# Mutating a nanobody against cold shock-like protein CspC

The target, CspC from Bacteroidota: MKKYFNTITIIMNTGKVKFFNESKGFGFIIDNESSKEYFVHITGLIDEIREDDEVTFDLKEGRKGLNAVNVKVV

The starting nanobody (VHH): QVQLVESGGGLVQAGGSLRLSCAASGFTVSTYNMYWYRQAPGKEREWVAAIFFKGGATRYADSVKGRFTISRDNAKNTVYLQMNSLKPEDTAVYYCNVIIYPGSNTRDGYWGQGTQVTVSA

Predicted starting complex, target first:
């Protein structure tokens, strides 16, 4: 079976949802590479997320540091 | 041009109901998550409700859960907020909001001008 090893790689943040509280509209994502936790607000979600989901995301400066935004389930 | 126009606000007695509308142009509401926020005088804007474009799931802040309902009419490109059992604490300017990438900076997105809701005791 042949695999492509020369695929153009677009660097993106990946992580795992620590938790998401649906009624408060926020949660945290643990970055796979750095293990840092990033706050995510419901307005930063593209997809609904729940604990342990694997996600891709962007980082944006927020009021209390970097927030996860554009969050999508893998 | 993305534009959001809220309407349907007004003065209502406690226990009453209002339906807010958010007419959207420049994008299709069925392809983006849509949100309602509100801002009382002297307070920060707070998230109220969300509707996800995939599957149409809805979510609500604790303070409004069971009383407010977000919905959309894709044919009219409009999002609604049905507000029942209104309380004086619901008095605020209500805004609808959409975040469109790459055209919006994430958390702030696009906002309407807002519609005033005033709930008298």
């Amino acid at each position: 079976m042949k695999k492509y090893f020369n695929t153009i790689t677009i660097i993106m943040n990946t992580g795992k949802v620590k938790f998401f509280n649906e009624s408060k509209g926020f949660g945290f994502i643990i970055d796979n590479e750095s293990s840092k936790e990033y706050f995510v607000h419901i307005t930063g979600l593209i997809d609904e997320i729940r604990e342990d989901d694997e996600v891709t995301f962007d980082l944006k400066e927020g009021r209390k540091g970097l927030n996860a935004v554009n969050v999508k389930v893998v | 041009q993305v534009q959001l126009v809220e309407s349907g606000g007004g003065l209502v007695q406690a226990g009453g109901s209002l339906r807010l509308s958010c007419a959207a142009s420049g994008f299709t509401v069925s392809t983006y998550n849509m949100y309602w926020y509100r801002q009382a005088p002297g307070k920060e804007r707070e998230w109220v409700a969300a509707i996800f474009f995939k599957g149409g799931a809805t979510r609500y802040a604790d303070s409004v859960k069971g009383r407010f309902t977000i919905s959309r009419d894709n044919a009219k490109n409009t999002v609604y907020l049905q507000m029942n059992s209104l309380k004086p604490e619901d008095t605020a300017v209500y805004y609808c909001n959409v975040i469109i990438y790459p055209g919006s900076n994430t958390r702030d997105g696009y906002w309407g001008q807002g519609t005033q809701v005033t709930v008298s005791a």

The site runs along target residues 41 to 48, where hydrophobic Ile42, Leu45 and Ile46 sit beside Thr43 and acidic Asp47 and Glu48. Glu22, Ser23, Lys24, Lys60, Arg63 and Asn70 lie around them. Numbering is sequential along each chain, with no antibody scheme applied.

All structures and binding effects here come from computation, not experiment. Each round mutates the incumbent, the best design so far, and is compared with it.

## Round 1: F52K+I99N

What happens when two hydrophobic binder residues turn polar?

Prediction: Binding is much weaker. In the incumbent, CDR2's Phe52 rests against target Ile42, Leu45, Asp47 and Glu48, and CDR3's Ile99 against Thr43. The variant has no reliable pose. Lysine could complement the acids, but probably covers the hydrophobic residues poorly.

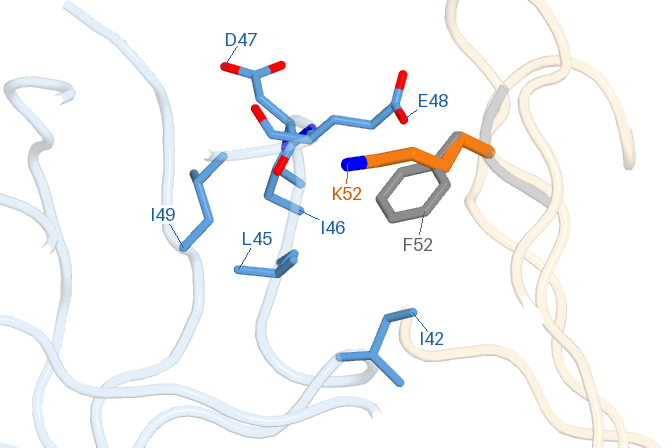
F52K laid onto the earlier pose near target Ile42, Leu45 and Glu48, with the old side chain gray, the new one orange and target residues blue. The close-ups each come from a single predicted structure, whose polar contacts are dashed; the description keeps to bonds found in a majority of the models.

## Round 2: Y35W+F52L

How about a larger ring at 35 and no ring at 52?

Prediction: Affinity drops sharply, and the model cannot place the nanobody with confidence. CDR1's Tyr35 lies against target Ile42 and Thr43 and hydrogen bonds to the Ile42 backbone. Tryptophan may crowd that spot, while leucine offers less surface than Phe52.

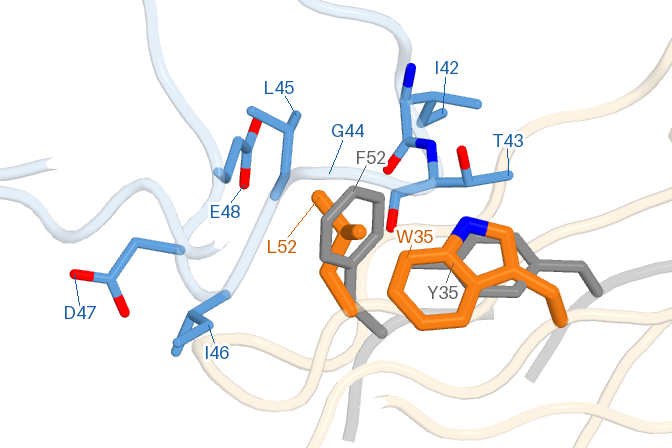
Y35W+F52L beside target Ile42, Thr43, Leu45 and Glu48.

## Round 3: N33D+N105K

What if two asparagines take on opposite charges?

Prediction: The variant binds far more weakly, with no dependable pose. CDR1's Asn33 hydrogen bonds to the backbone of target Leu45 and Ile46, whereas CDR3's Asn105 has no stable contact. Aspartate cannot donate hydrogen bonds as an amide does, making N33D the likelier cause.

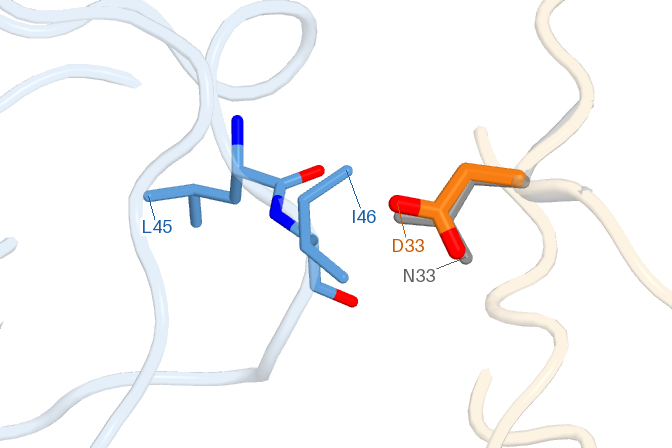
N33D laid onto the earlier pose beside target Leu45 and Ile46.

## Round 4: Y35G+R59N

Can positions 35 and 59 be smaller?

Prediction: Affinity falls steeply, and no convincing complex forms. Glycine removes the ring that meets target Ile42 and Thr43. CDR2's Arg59 lies against target Ile42 and forms salt bridges with Glu22 and Glu48, which neutral asparagine cannot reproduce.

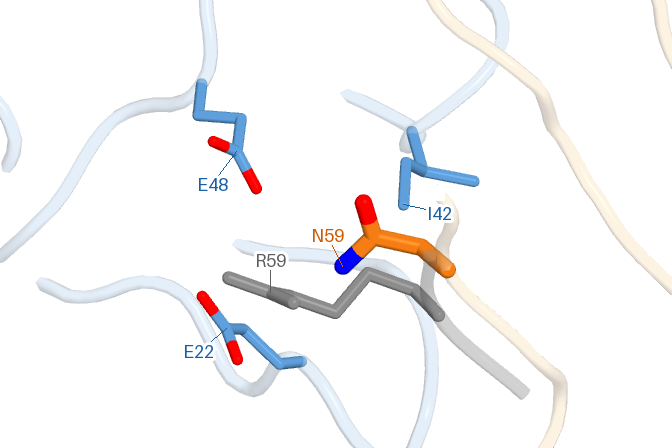
R59N with target Glu22, Ile42 and Glu48.

## Round 5: Y35P+T106L

What do proline at 35 and leucine at 106 do?

Prediction: Binding weakens greatly, leaving the pose uncertain. CDR3's Thr106 only grazes target Lys60, so Tyr35 has more to lose. Proline lacks its reach and hydroxyl, and may distort the binder's strand.

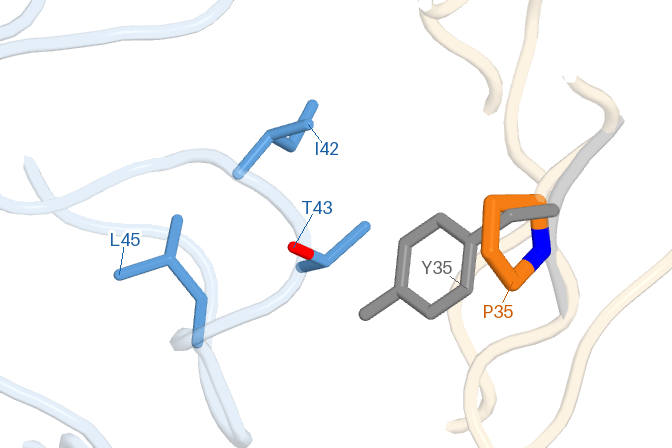
Y35P laid onto the earlier pose near target Ile42, Thr43 and Leu45.

## Round 6: R59N+I99L

How does Asn59 fare alongside leucine at 99?

Prediction: Affinity decreases. Leu99 meets target Thr43 as isoleucine does. Asn59 still touches Ile42 but gives up the salt bridges to Glu22 and Glu48, a plausible source of the loss. Binder Ala57 gains contact with Glu48, while Tyr101 loses Ile46.

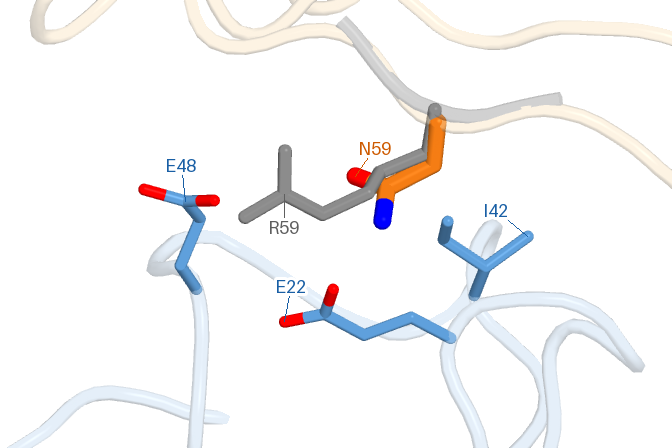
R59N among target Glu22, Ile42 and Glu48.

## Round 7: F53Y+R59Y

What do two tyrosines in CDR2 bring?

Prediction: The variant binds more tightly and becomes the incumbent. Tyr53 settles against target Ile46, which Phe53 only brushes. Tyr59 lies across Glu22, Ile42 and Glu48 and hydrogen bonds to Glu48, so a long polar aromatic can apparently replace the salt bridges. Binder Lys65 also gains a hydrogen bond to target Ser23.

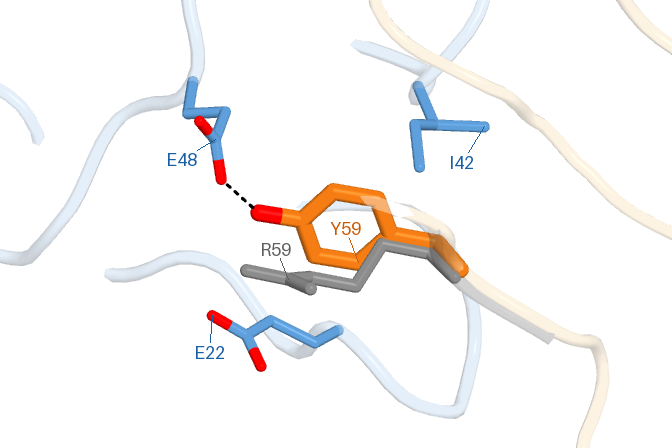
R59Y next to target Glu22, Ile42 and Glu48.

## Round 8: N33D+A57S

What about aspartate at 33 with serine at 57?

Prediction: Binding is much weaker, with no trustworthy pose. CDR2's Ala57 hardly reaches target Glu48, while Asn33 still bonds to the Leu45 and Ile46 backbone. This second loss with N33D suggests that the amide matters, though it is never changed alone.

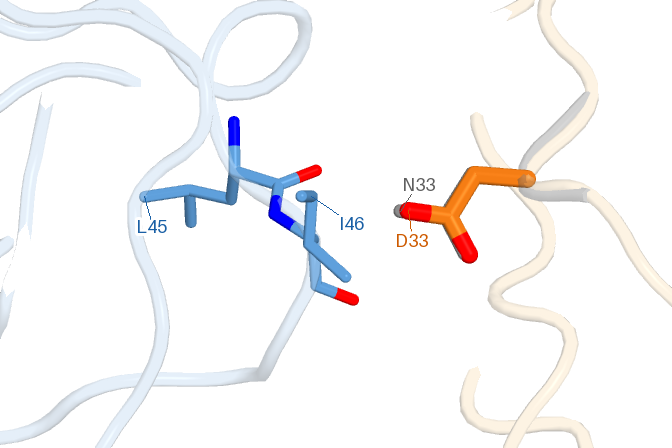
N33D overlaid on the earlier pose at target Leu45 and Ile46.

## Round 9: Y35K+Y53L

Can flexible or branched chains replace two tyrosines?

Prediction: Affinity decreases greatly, and the placement is unreliable. In the incumbent, Tyr35 rests on target Thr43 and Tyr53 on Ile46. Lysine may bury a charge, and leucine may cover Ile46 less well.

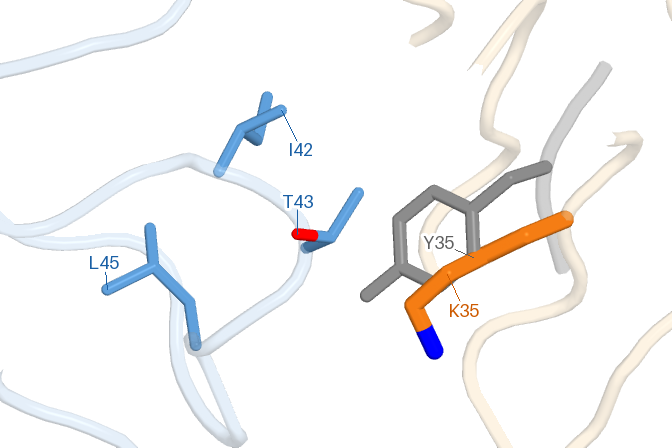
Y35K near target Ile42, Thr43 and Leu45.

## Round 10: Y59R+R107Y

What if arginine and tyrosine trade places?

Prediction: The variant binds more weakly. Arg59 restores the salt bridges to target Glu22 and Glu48, but binder Tyr53 loses Ile46 and Lys65 loses Ser23. In CDR3, Arg107 hydrogen bonds to target Asn70 and the Thr43 backbone, whereas Tyr107 only leans on Lys60 and Val69. Either mutation could be responsible.

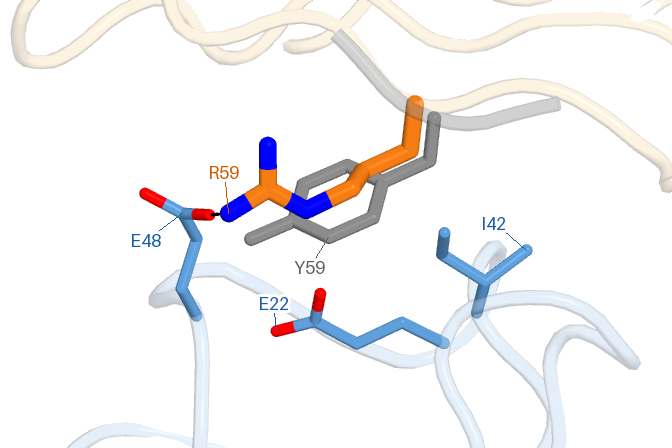
Y59R with target Glu22, Ile42 and Glu48.

## Round 11: Y35H+A57N

How do histidine at 35 and an amide at 57 fit?

Prediction: Affinity increases, and both mutations carry forward. His35 keeps the contact with target Thr43 using a smaller ring. Asn57 reaches target Glu48 and hydrogen bonds to it, as suits a donor facing a carboxylate. Binder Lys65 gains a bond to the Ser23 backbone, although Tyr37 loses Thr43 and Trp47 loses Gly25.

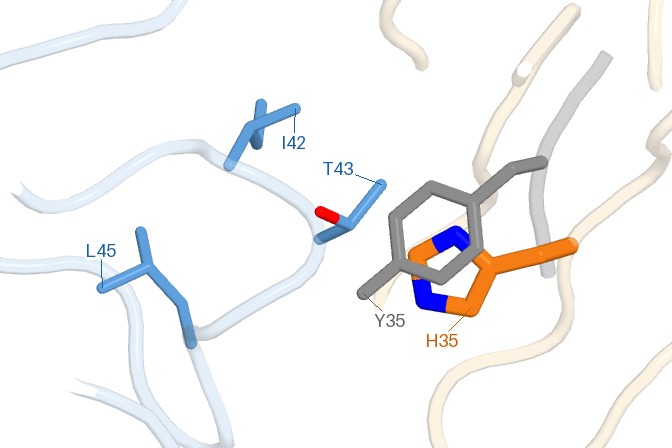
Y35H beside target Ile42, Thr43 and Leu45.

## Round 12: H35Y+D108N

What follows from restoring Tyr35 and neutralizing Asp108?

Prediction: Binding is weaker. Both rings at 35 touch target Thr43. The clearer difference is in CDR3, where Asp108 forms a salt bridge with target Lys60 and Asn108 makes no lasting contact.

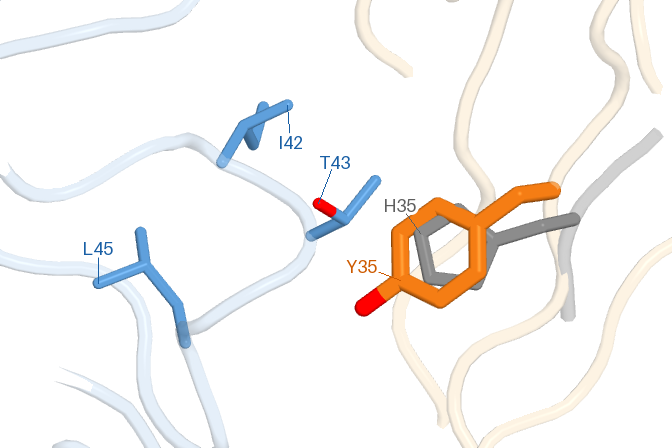
H35Y near target Ile42, Thr43 and Leu45.

## Round 13: N105P+T106D

Do proline and aspartate in CDR3 make a difference?

Prediction: Binding is stronger, making this the new incumbent. Neither position holds a stable target contact before or after, so direct contacts do not explain the gain. Proline may stiffen the loop. Elsewhere, binder Asp62 gains a salt bridge with target Lys24.

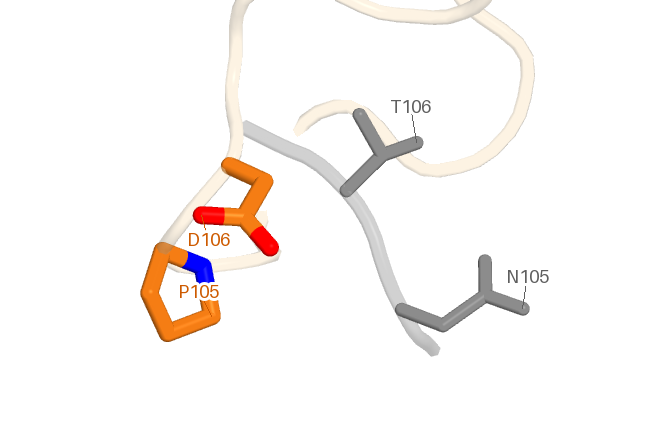
N105P+T106D with the old binder laid onto the new pose and no target residue close enough to draw.

## Round 14: H35Y+D108R

What if Tyr35 returns with a positive charge at 108?

Prediction: Affinity decreases sharply. The salt bridge to target Lys60 disappears, and Arg108 may be repelled by that lysine. Tyr35 still touches Thr43, and binder Tyr37 and Trp47 recover Thr43 and Gly25. However, Tyr53 loses a hydrogen bond to target Asp47, and Lys65 its bond to the Ser23 backbone.

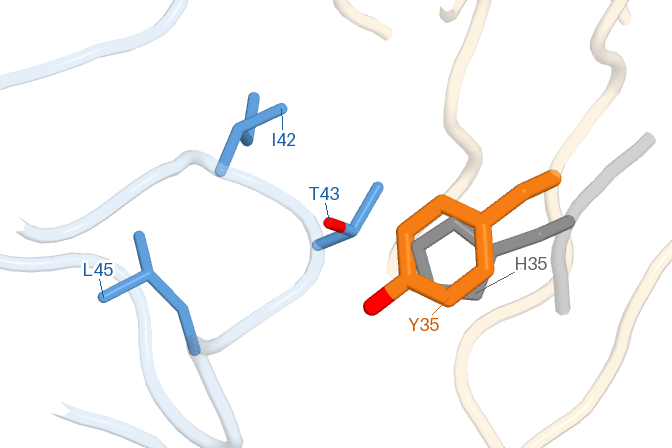
H35Y with target Ile42, Thr43 and Leu45.

## Round 15: I99M+D108R

How does Arg108 pair with methionine at 99?

Prediction: The variant binds much more weakly. Neither Ile99 nor Met99 consistently touches the target in this background. Arg108 again forfeits the salt bridge to target Lys60, this time with His35 intact.

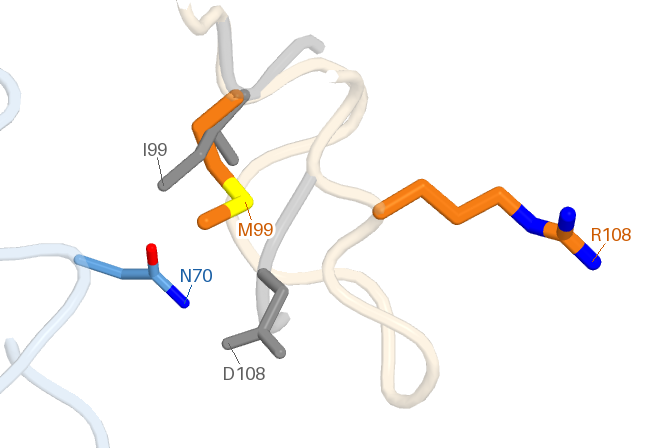
I99M+D108R near target Asn70, with the old binder laid onto the new pose.

## Round 16: Y101G+D108R

And with glycine at 101?

Prediction: Binding is far weaker, even though binder Phe52 gains contact with target Asp47. Position 101 has no persistent contact either way, but glycine could loosen CDR3. The broken salt bridge to target Lys60, shared by every Asp108 replacement, is the likeliest explanation.

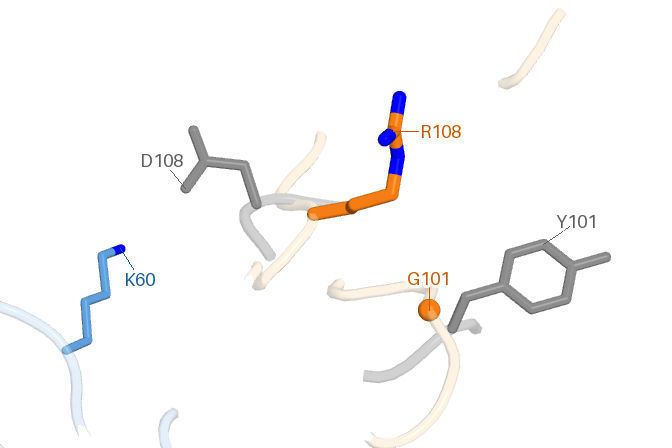
Y101G+D108R beside target Lys60.

## Round 17: F52L+Y53F

What happens when CDR2 sheds a ring and a hydroxyl?

Prediction: Affinity falls substantially. Leu52 keeps target Ile42 and Glu48 but loses Leu45. Phe53 cannot hydrogen bond to Asp47 and only skims Ile46, and binder Tyr59 no longer rests against Glu48. These modest trims seem to loosen the fit across CDR2.

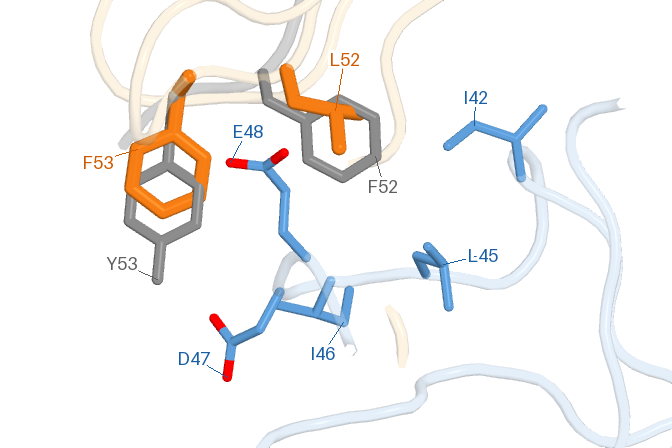
F52L+Y53F against target Ile42, Leu45, Ile46, Asp47 and Glu48.

## The resulting design

The best design is the round 13 incumbent: QVQLVESGGGLVQAGGSLRLSCAASGFTVSTYNMHWYRQAPGKEREWVAAIFYKGGNTYYADSVKGRFTISRDNAKNTVYLQMNSLKPEDTAVYYCNVIIYPGSPDRDGYWGQGTQVTVSA

It carries Y35H+F53Y+A57N+R59Y+N105P+T106D. Its modelled interface is confident, and it is predicted to bind much more tightly than the starting nanobody.

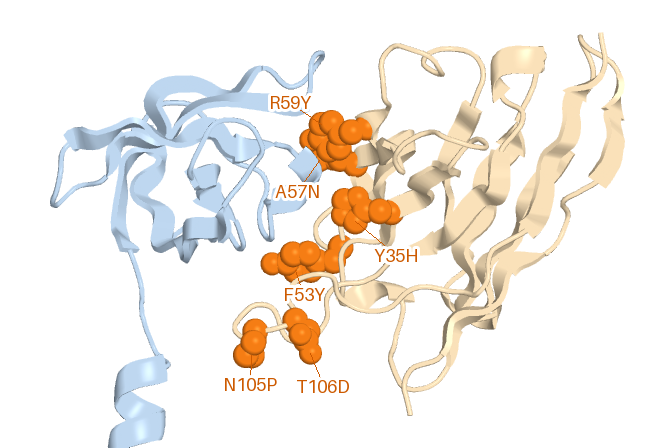
The final complex, with the target pale blue, the binder pale orange and side chains that differ from the start as orange spheres.

## What CspC wants from a binder

Because mutations come in pairs, individual preferences are inferences. The predictions favor aromatic cover for the target's hydrophobic stretch: binder Trp47 and Phe52 on Ile42, Phe52 also on Leu45, and Tyr53 and Pro102 on Ile46. They also favor neutral hydrogen bond donors, with Asn33 facing the target backbone, Tyr53 facing Asp47, and Asn57 and Tyr59 facing Glu48. Position 35 suits a modest ring against Thr43, histidine in the best design.

Around the edge, the predictions favor acidic binder residues opposite basic target ones: Asp108 with Lys60, Asp62 with Lys24 and Glu44 with Arg63. Pro105 and Asp106 appear to help indirectly as a pair.

They disfavor aspartate at 33; tryptophan, glycine, proline or lysine at 35; losing the ring at 52 or the tyrosine at 53; asparagine at 59; and removing or, especially, reversing the negative charge at 108.